# Reading an antibody interface with a SpoVG family protein

The starting design is an antibody Fv set against the strands and an adjoining loop of its target, a SpoVG family protein from Hyphomicrobiales. Every structure and binding effect described here is computed, not measured.

Target sequence: MQIIAIRPETGGRTLARFDLQLVGGVRLYNLKLMERPDGSRRVFAPSAFGSAAATFQTEVAQEIVRAAGVALGEKTSDRSAA

Starting design: VH: QVQLQESGPGLVKPSETLSLTCTVSGFSVRKDSWHWVRQAPGKGLEWLGVIYRTGGTYYNTPFTSRLTISVDTSKNQFSLKLSSVTAADTAVYYCARFGLYAFAHWGQGTLVTVSS VL: EIVLTQSPDFQSVTPKEKVTITCRASQSVFNYLHWYQQKPDQSPKLLIKHATTLESGIPSRFSGSGSGTDFTLTINSLEAEDAATYYCQQGYNLPYTFGQGTKLEIK

Backbone model:
């Protein structure tokens, strides 16, 4: 998987919004990278018609969170798993 | 109101390190992301890099080996260091705040001249 | 990186007339396109954010339009104080980039 584009946000728990390329020709747009009070991070898809457009299994979400962190300039050698 | 003020030496010798500080008032520096932008005399605007609330940084490609952006929360400041400068680094340097909607807050800018 | 190309580079305009400045992106930036005004020896000033949203305190004669790759800044009924250089900027992807600028002068 690959981060196509990333847009850092300020103020609040959303660190960035980003676009993601998955295998199989799937592209997801405007995902949110969020940080919880304990410092852990989550990824969310946009909502459509009152529900999330996609959800991610834990292992997939952790990989996405790590890739988004790298796209924000974070070092890969000294980083907690999401 | 959020205000940004650049400070630092206006003259730097070639091969040395350019060092600037931006003092933030009216907002906590640790609660936002902070940017540096420069403009060579008579030229356009060039984005240099950002430091995020997390301490993570992202530097524009030409500057990845020379640029360091850091935050001092005790002084409510963030800073820029650009090593190994040449005449091509002569510019007005702006600190700026970027929100969801663009650079709405800028410092007044400070000219740094790289000359022997 | 995303290249922004403005047109024209320079324009001399009569007061009270309509001015149109364009910005073309090398790839889609959706609506993450912003416009700034810069007068000599001053910091850039945000005019339009997110392609079309007028920043608070900016006169209503300024407007923005477009999405994707083609964007326009319009000044209806130009005032003398609008003489400045105008920049577009994309906030879609890092590194952020600016257009080369459009210098606007009053005849």
């Amino acid at each position: 998987m690959q981060i196509i584009a990333i847009r850092p946000e300020t103020g609040g728990r959303t660190l960035a919004r980003f676009d993601l390329q998955l295998v199989g020709g799937v592209r997801l747009y405007n995902l949110k990278l969020m940080e919880r009070p304990d410092g852990s991070r989550r990824v969310f898809a946009p909502s459509a018609f009152g529900s999330a457009a996609a959800t991610f299994q834990t292992e997939v979400a952790q990989e996405i969170v790590r890739a988004a962190g790298v796209a924000l300039g974070e070092k890969t050698s000294d980083r907690s798993a999401a | 109101q959020v205000q940004l003020q650049e400070s630092g030496p206006g003259l730097v010798k070639p091969s040395e390190t350019l060092s600037l500080t931006c003092t933030v008032s009216g907002f906590s520096v640790r609660k936002d992301s902070w940017h540096w932008v420069r403009q060579a005399p008579g030229k356009g605007l060039e984005w240099l890099g950002v430091i995020y609330r997390t301490g993570g940084t992202y530097y524009n490609t030409p500057f990845t080996s020379r640029l360091t952006i850091s935050v001092d929360t005790s002084k409510n400041q963030f800073s820029l260091k650009l090593s190994s400068v040449t005449a091509a680094d002569t510019a007005v340097y702006y600190c700026a705040r970027f929100g969801l909607y663009a650079f709405a807050h800028w410092g007044q800018g400070t000219l740094v001249t790289v000359s022997s | 990186e995303i290249v922004l190309t403005q047109s024209p580079d320079f324009q001399s305009v009569t007061p009270k007339e309509k001015v149109t400045i364009t910005c073309r992106a090398s790839q889609s930036v959706f609506n993450y396109l912003h416009w700034y005004q810069q007068k000599p020896d001053q910091s850039p000033k945000l005019l339009i954010k997110h392609a079309t949203t007028l920043e608070s305190g900016i006169p209503s004669r300024f407007s923005g339009s477009g999405s994707g790759t083609d964007f326009t800044l319009t000044i209806n009924s130009l005032e003398a104080e609008d003489a400045a250089t105008y920049y577009c900027q994309q906030g879609y992807n890092l590194p952020y980039t600016f257009g080369q600028g459009t210098k606007l002068e009053i005849k």

Numbering runs sequentially along each chain. Heavy-chain Asp32, Arg53 and Leu100 gather around the target stretch from Glu9 to Leu15, while heavy-chain Tyr52 rests against target Pro8 and Leu72. Light-chain Phe30 meets target Tyr29, and light-chain Tyr32 meets target Arg7. Light-chain Tyr92 and Asn93 lie against target Ala5, with Tyr92 also hydrogen bonding to target Asp19.

## The heavy-chain loops

What does glutamate in place of heavy-chain Tyr58 do?

Prediction: The edit is expected to weaken binding. This CDR-H2 tyrosine has no steady target contact, and the variant cannot be placed reliably on the target, so contacts do not explain the loss.

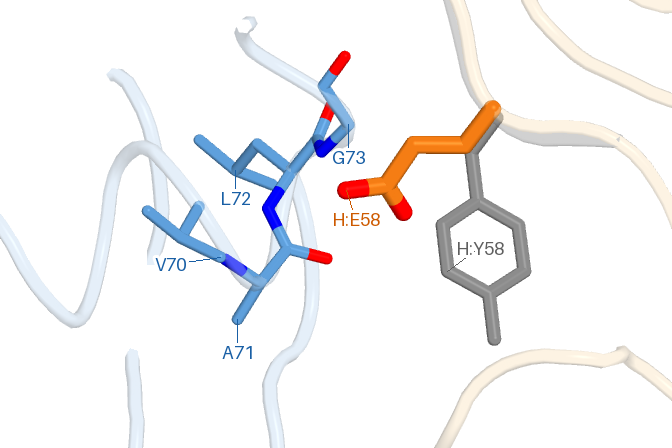
Glutamate (orange) in place of heavy-chain Tyr58 (gray), overlaid on the earlier pose, with target Val70 to Gly73 in blue. Dashes in these pictures mark polar contacts in a single prediction; a bond that most other predictions lack is treated as absent in the text.

How does leucine in place of heavy-chain Gly99 fare?

Prediction: Modelled binding stays about the same. Both residues only graze target Thr10 from CDR-H3, so the added side chain seems to find little to hold. Glycine stays.

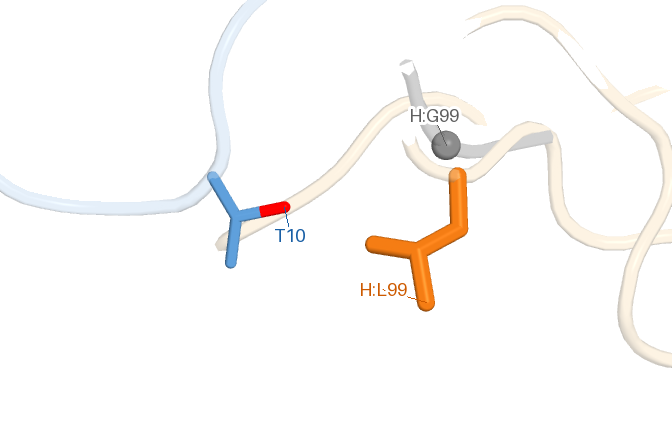
Leucine in place of heavy-chain Gly99 near target Thr10, with the old binder overlaid on the new pose.

What about aspartate in place of heavy-chain Tyr58?

Prediction: This variant is predicted to weaken binding. As with glutamate, no dependable pose emerges. Since tyrosine has no steady contact to lose, negative charge may be the trouble, perhaps because target Glu74 lies in this region.

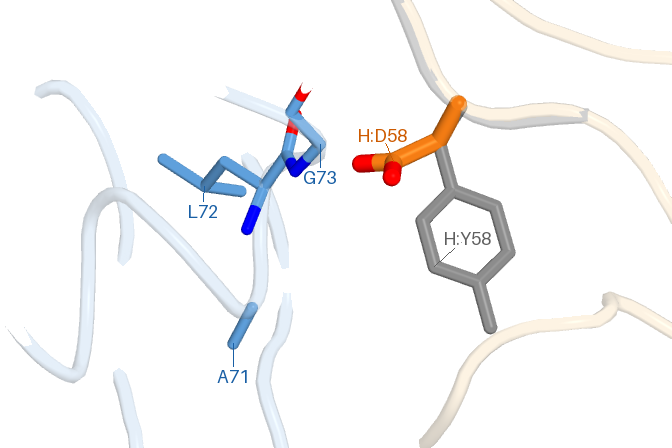
Aspartate in place of heavy-chain Tyr58, overlaid on the earlier pose beside target Ala71, Leu72 and Gly73.

What follows from glutamine in place of heavy-chain Ser33?

Prediction: Computed binding hardly moves. Serine makes no steady contact from CDR-H1, whereas glutamine hydrogen bonds to the backbone of target Pro8. That bond may only repay the cost of ordering a flexible side chain, and the edit is not kept.

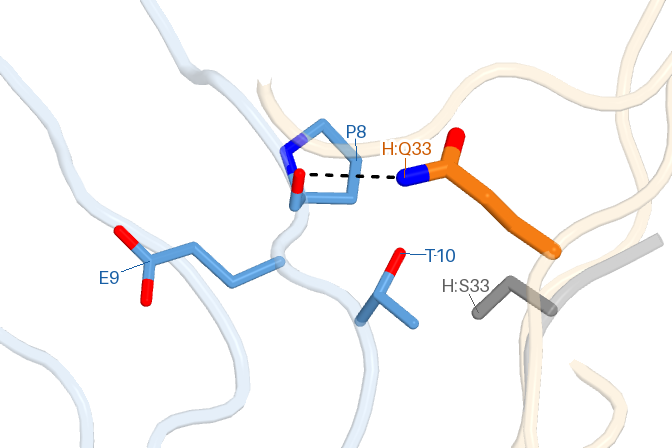
Glutamine in place of heavy-chain Ser33, with target Pro8, Glu9 and Thr10.

## Along the target strand from Ile4 to Pro8

What happens with glutamate in place of light-chain Asn93?

Prediction: Binding is predicted to weaken, so the start remains the best design so far. Asparagine lies against target Ala5, while the variant has no trustworthy pose. An acid may be unwelcome in a loop that approaches target Asp19, though this is only an inference.

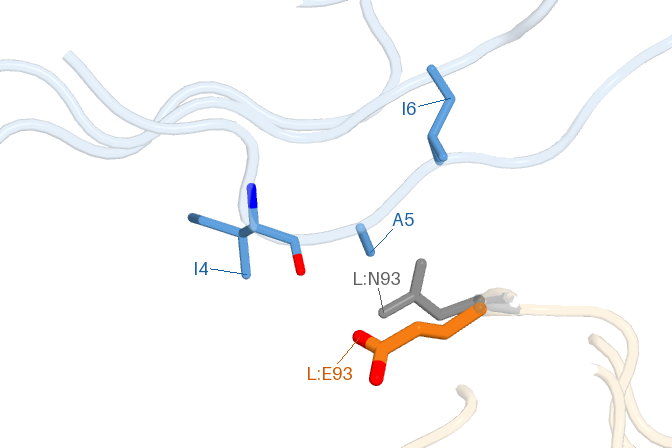
Glutamate in place of light-chain Asn93, overlaid on the earlier pose beside target Ile4, Ala5 and Ile6.

How does the interface respond to leucine in place of heavy-chain Tyr52?

Prediction: The edit is predicted to strengthen binding greatly, giving a new best design so far. Leucine touches the same target residues, Pro8 and Leu72. Elsewhere, heavy-chain Tyr58 now reaches target Leu72, and light-chain Leu94 forms a backbone-to-backbone hydrogen bond with target Ile6. The smaller hydrophobic side chain plausibly lets both chains settle more snugly.

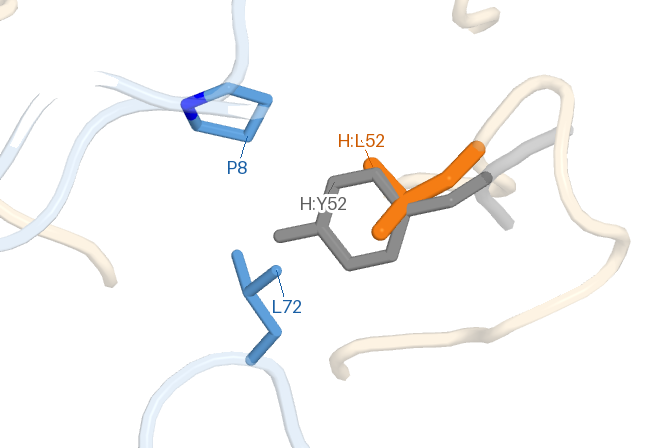
Leucine in place of heavy-chain Tyr52, with target Pro8 and Leu72.

With that leucine carried forward, what does glutamine in place of light-chain Tyr96 do?

Prediction: Binding is expected to stay level, and tyrosine is retained. Its faint contact with target Arg7 and Pro8 disappears in the variant, as do the two contacts just gained. In exchange, light-chain Asn93 bonds to the backbone of target Ile4 and light-chain Leu94 leans on target Ile6, apparently balancing the losses.

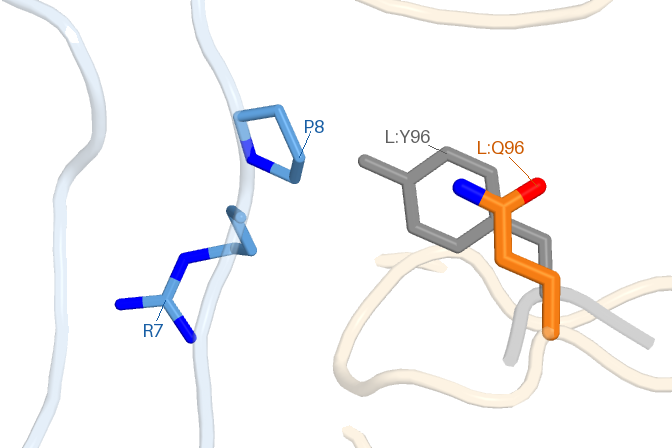
Glutamine in place of light-chain Tyr96, with target Arg7 and Pro8.

What comes of phenylalanine in place of light-chain Tyr92?

Prediction: Modelled binding weakens sharply. In the best design so far, this CDR-L3 tyrosine lies against target Ala5, Arg7 and Asp19, bonding to Arg7 through its backbone and to Asp19 through its side chain. Phenylalanine lacks only the hydroxyl yet yields no reliable pose, which suggests that the bond to Asp19 is an anchor.

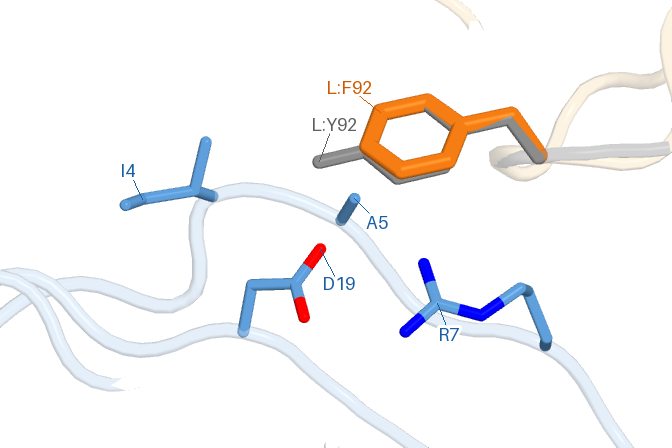
Phenylalanine in place of light-chain Tyr92, with target Ile4, Ala5, Arg7 and Asp19.

## The target's helix end and the loop at Glu9

What is the effect of threonine in place of heavy-chain Tyr58?

Prediction: This edit is predicted to strengthen binding and is carried forward. Tyrosine rests on target Leu72, whereas threonine only brushes Ala71, Leu72 and Gly73. Meanwhile, heavy-chain Thr54 gains a hydrogen bond to target Glu74. A smaller, uncharged residue may let CDR-H2 sit more comfortably at the helix end.

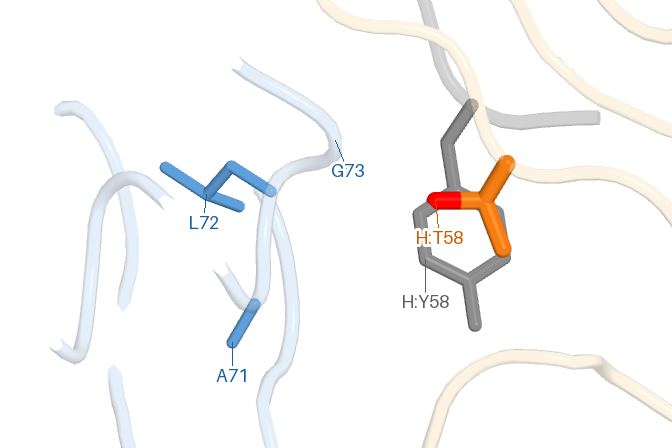
Threonine in place of heavy-chain Tyr58, with target Ala71, Leu72 and Gly73.

How does asparagine in place of heavy-chain Ser33 compare?

Prediction: Computed binding strengthens, making this the best design so far. Serine by now just skims target Thr10, while asparagine hydrogen bonds to the backbone of target Glu9. Its shorter amide may suit this loop better than glutamine's, although glutamine was tried in an earlier design.

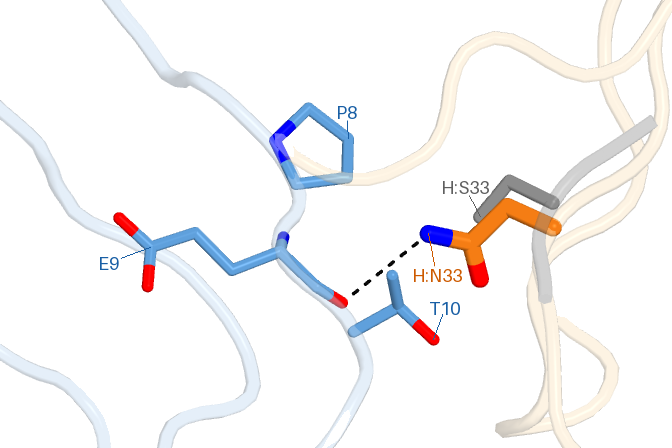
Asparagine in place of heavy-chain Ser33, with target Pro8, Glu9 and Thr10.

And phenylalanine in place of heavy-chain Asn33?

Prediction: A large weakening of binding is expected. The ring lies against target Pro8, Glu9 and Thr10 but cannot make asparagine's hydrogen bond. Heavy-chain Asp32 also loses its packing against target Thr10, as does heavy-chain Leu100 against target Glu9. The bulk probably pushes these neighbors away, and asparagine stays.

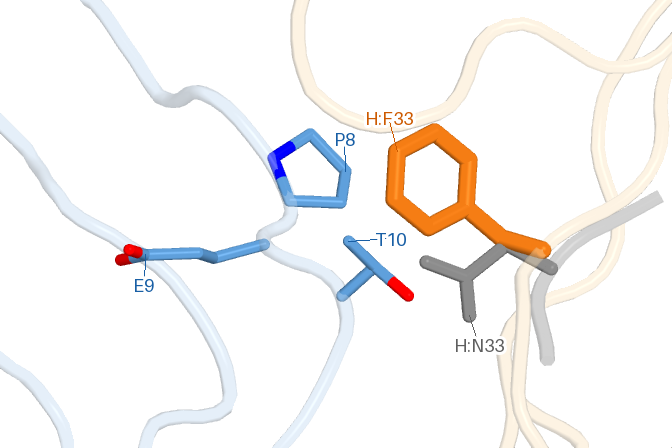
Phenylalanine in place of heavy-chain Asn33, with target Pro8, Glu9 and Thr10.

## The third CDR of each chain

What does tryptophan in place of light-chain Tyr92 bring?

Prediction: The variant is predicted to weaken binding. Tryptophan keeps the hydrogen bonds to target Arg7 and Asp19 and still covers Ala5 and Arg7, but trades packing against Asp19 for Ile4. The larger ring may fit less well around the aspartate, so a hydrogen-bond donor alone seems insufficient. Tyrosine remains.

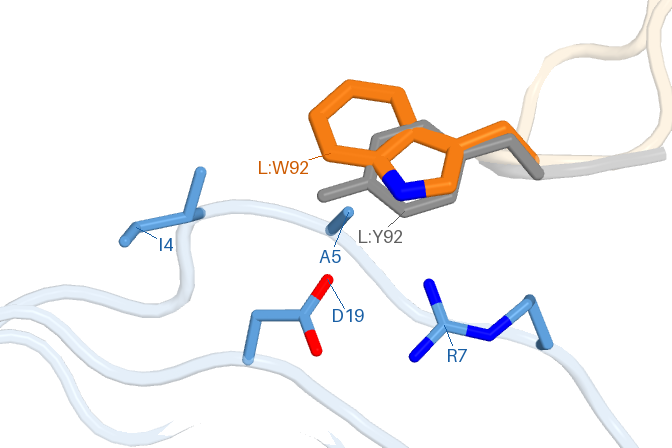
Tryptophan in place of light-chain Tyr92, with target Ile4, Ala5, Arg7 and Asp19.

What happens with aspartate in place of heavy-chain Leu100?

Prediction: Little change in binding is expected, and leucine is kept. Both residues lie against target Glu9 and Thr10. Aspartate adds a hydrogen bond to the Thr10 backbone but brings its negative charge close to Glu9, and the two effects may cancel.

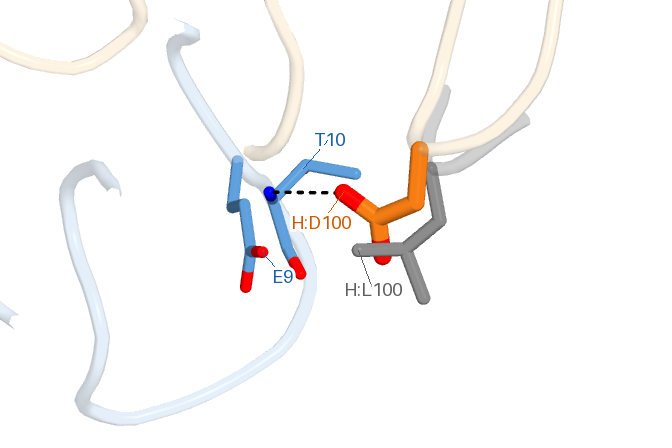
Aspartate in place of heavy-chain Leu100, with target Glu9 and Thr10.

## Around CDR-H2 and CDR-H3

How does leucine in place of heavy-chain Thr58 fare?

Prediction: Modelled binding is essentially unchanged, so threonine stays. Leucine turns glancing contact into packing against target Leu72 and Gly73, but the backbone bond between light-chain Leu94 and target Ile6 is lost, possibly offsetting the gain.

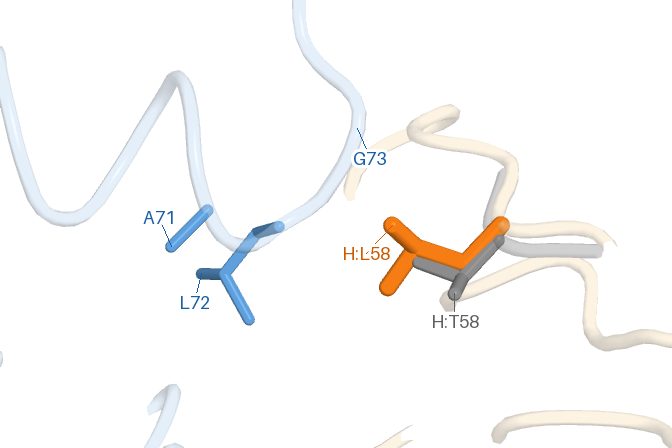
Leucine in place of heavy-chain Thr58, with target Ala71, Leu72 and Gly73.

What about valine in place of heavy-chain Leu100?

Prediction: Binding is computed to be much the same, and the edit is set aside. The shorter valine gives up target Glu9 and only grazes Thr10, which suggests that leucine's packing there contributes little.

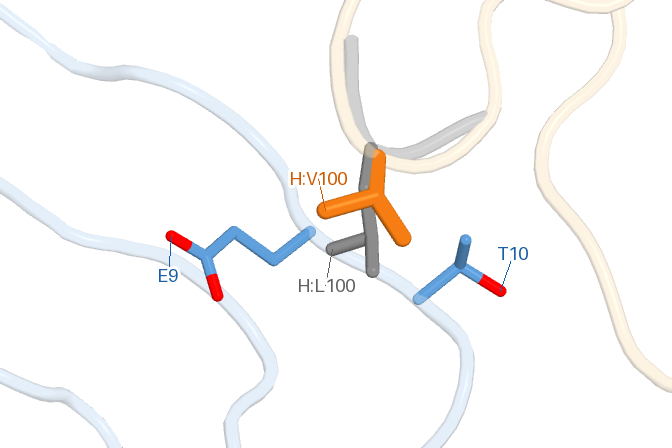
Valine in place of heavy-chain Leu100, with target Glu9 and Thr10.

What results from leucine in place of heavy-chain Arg53?

Prediction: The edit is predicted to weaken binding severely. Arginine rests on target Thr10 and hydrogen bonds to the backbone of target Glu9, Gly12 and Thr14. Leucine's side chain can make none of these bonds, which probably explains why the variant finds no convincing pose.

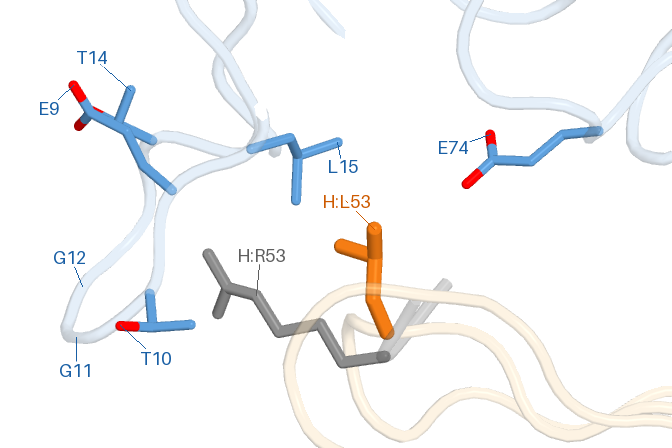
Leucine in place of heavy-chain Arg53, with target Glu9 to Gly12, Thr14, Leu15 and Glu74.

## The whole interface

The best design overall carries three heavy-chain edits: leucine in place of Tyr52, threonine in place of Tyr58 and asparagine in place of Ser33. It is predicted to bind far more strongly than the start, and its interface is modelled with confidence.

Final design: VH: QVQLQESGPGLVKPSETLSLTCTVSGFSVRKDNWHWVRQAPGKGLEWLGVILRTGGTTYNTPFTSRLTISVDTSKNQFSLKLSSVTAADTAVYYCARFGLYAFAHWGQGTLVTVSS VL: EIVLTQSPDFQSVTPKEKVTITCRASQSVFNYLHWYQQKPDQSPKLLIKHATTLESGIPSRFSGSGSGTDFTLTINSLEAEDAATYYCQQGYNLPYTFGQGTKLEIK

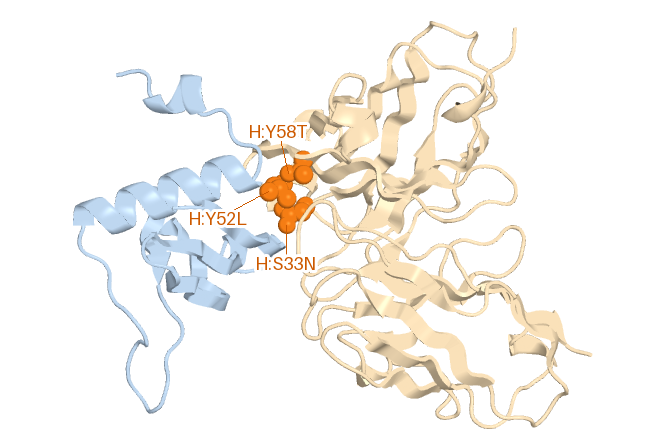
The final complex, with the target pale blue, the binder pale orange and the side chains that differ from the start as orange spheres.

The predictions favor a binder that hydrogen bonds to this target's exposed backbone. Heavy-chain Arg53 and Asn33 do so at the loop beginning with target Glu9, while light-chain Asn93 and Leu94 engage the strand at target Ile6. They also favor tyrosine at light-chain position 92, facing target Asp19, and a compact hydrophobic leucine at heavy-chain position 52, against target Pro8 and Leu72. Heavy-chain position 58 does best with an uncharged residue smaller than tyrosine, while heavy-chain positions 99 and 100 and light-chain position 96 tolerate the edits tried.

The same predictions argue against acids at heavy-chain position 58 or light-chain position 93, a bulky ring at heavy-chain position 33 or 52, exchanging light-chain Tyr92 for phenylalanine or tryptophan, and giving up the hydrogen bonds of heavy-chain Arg53.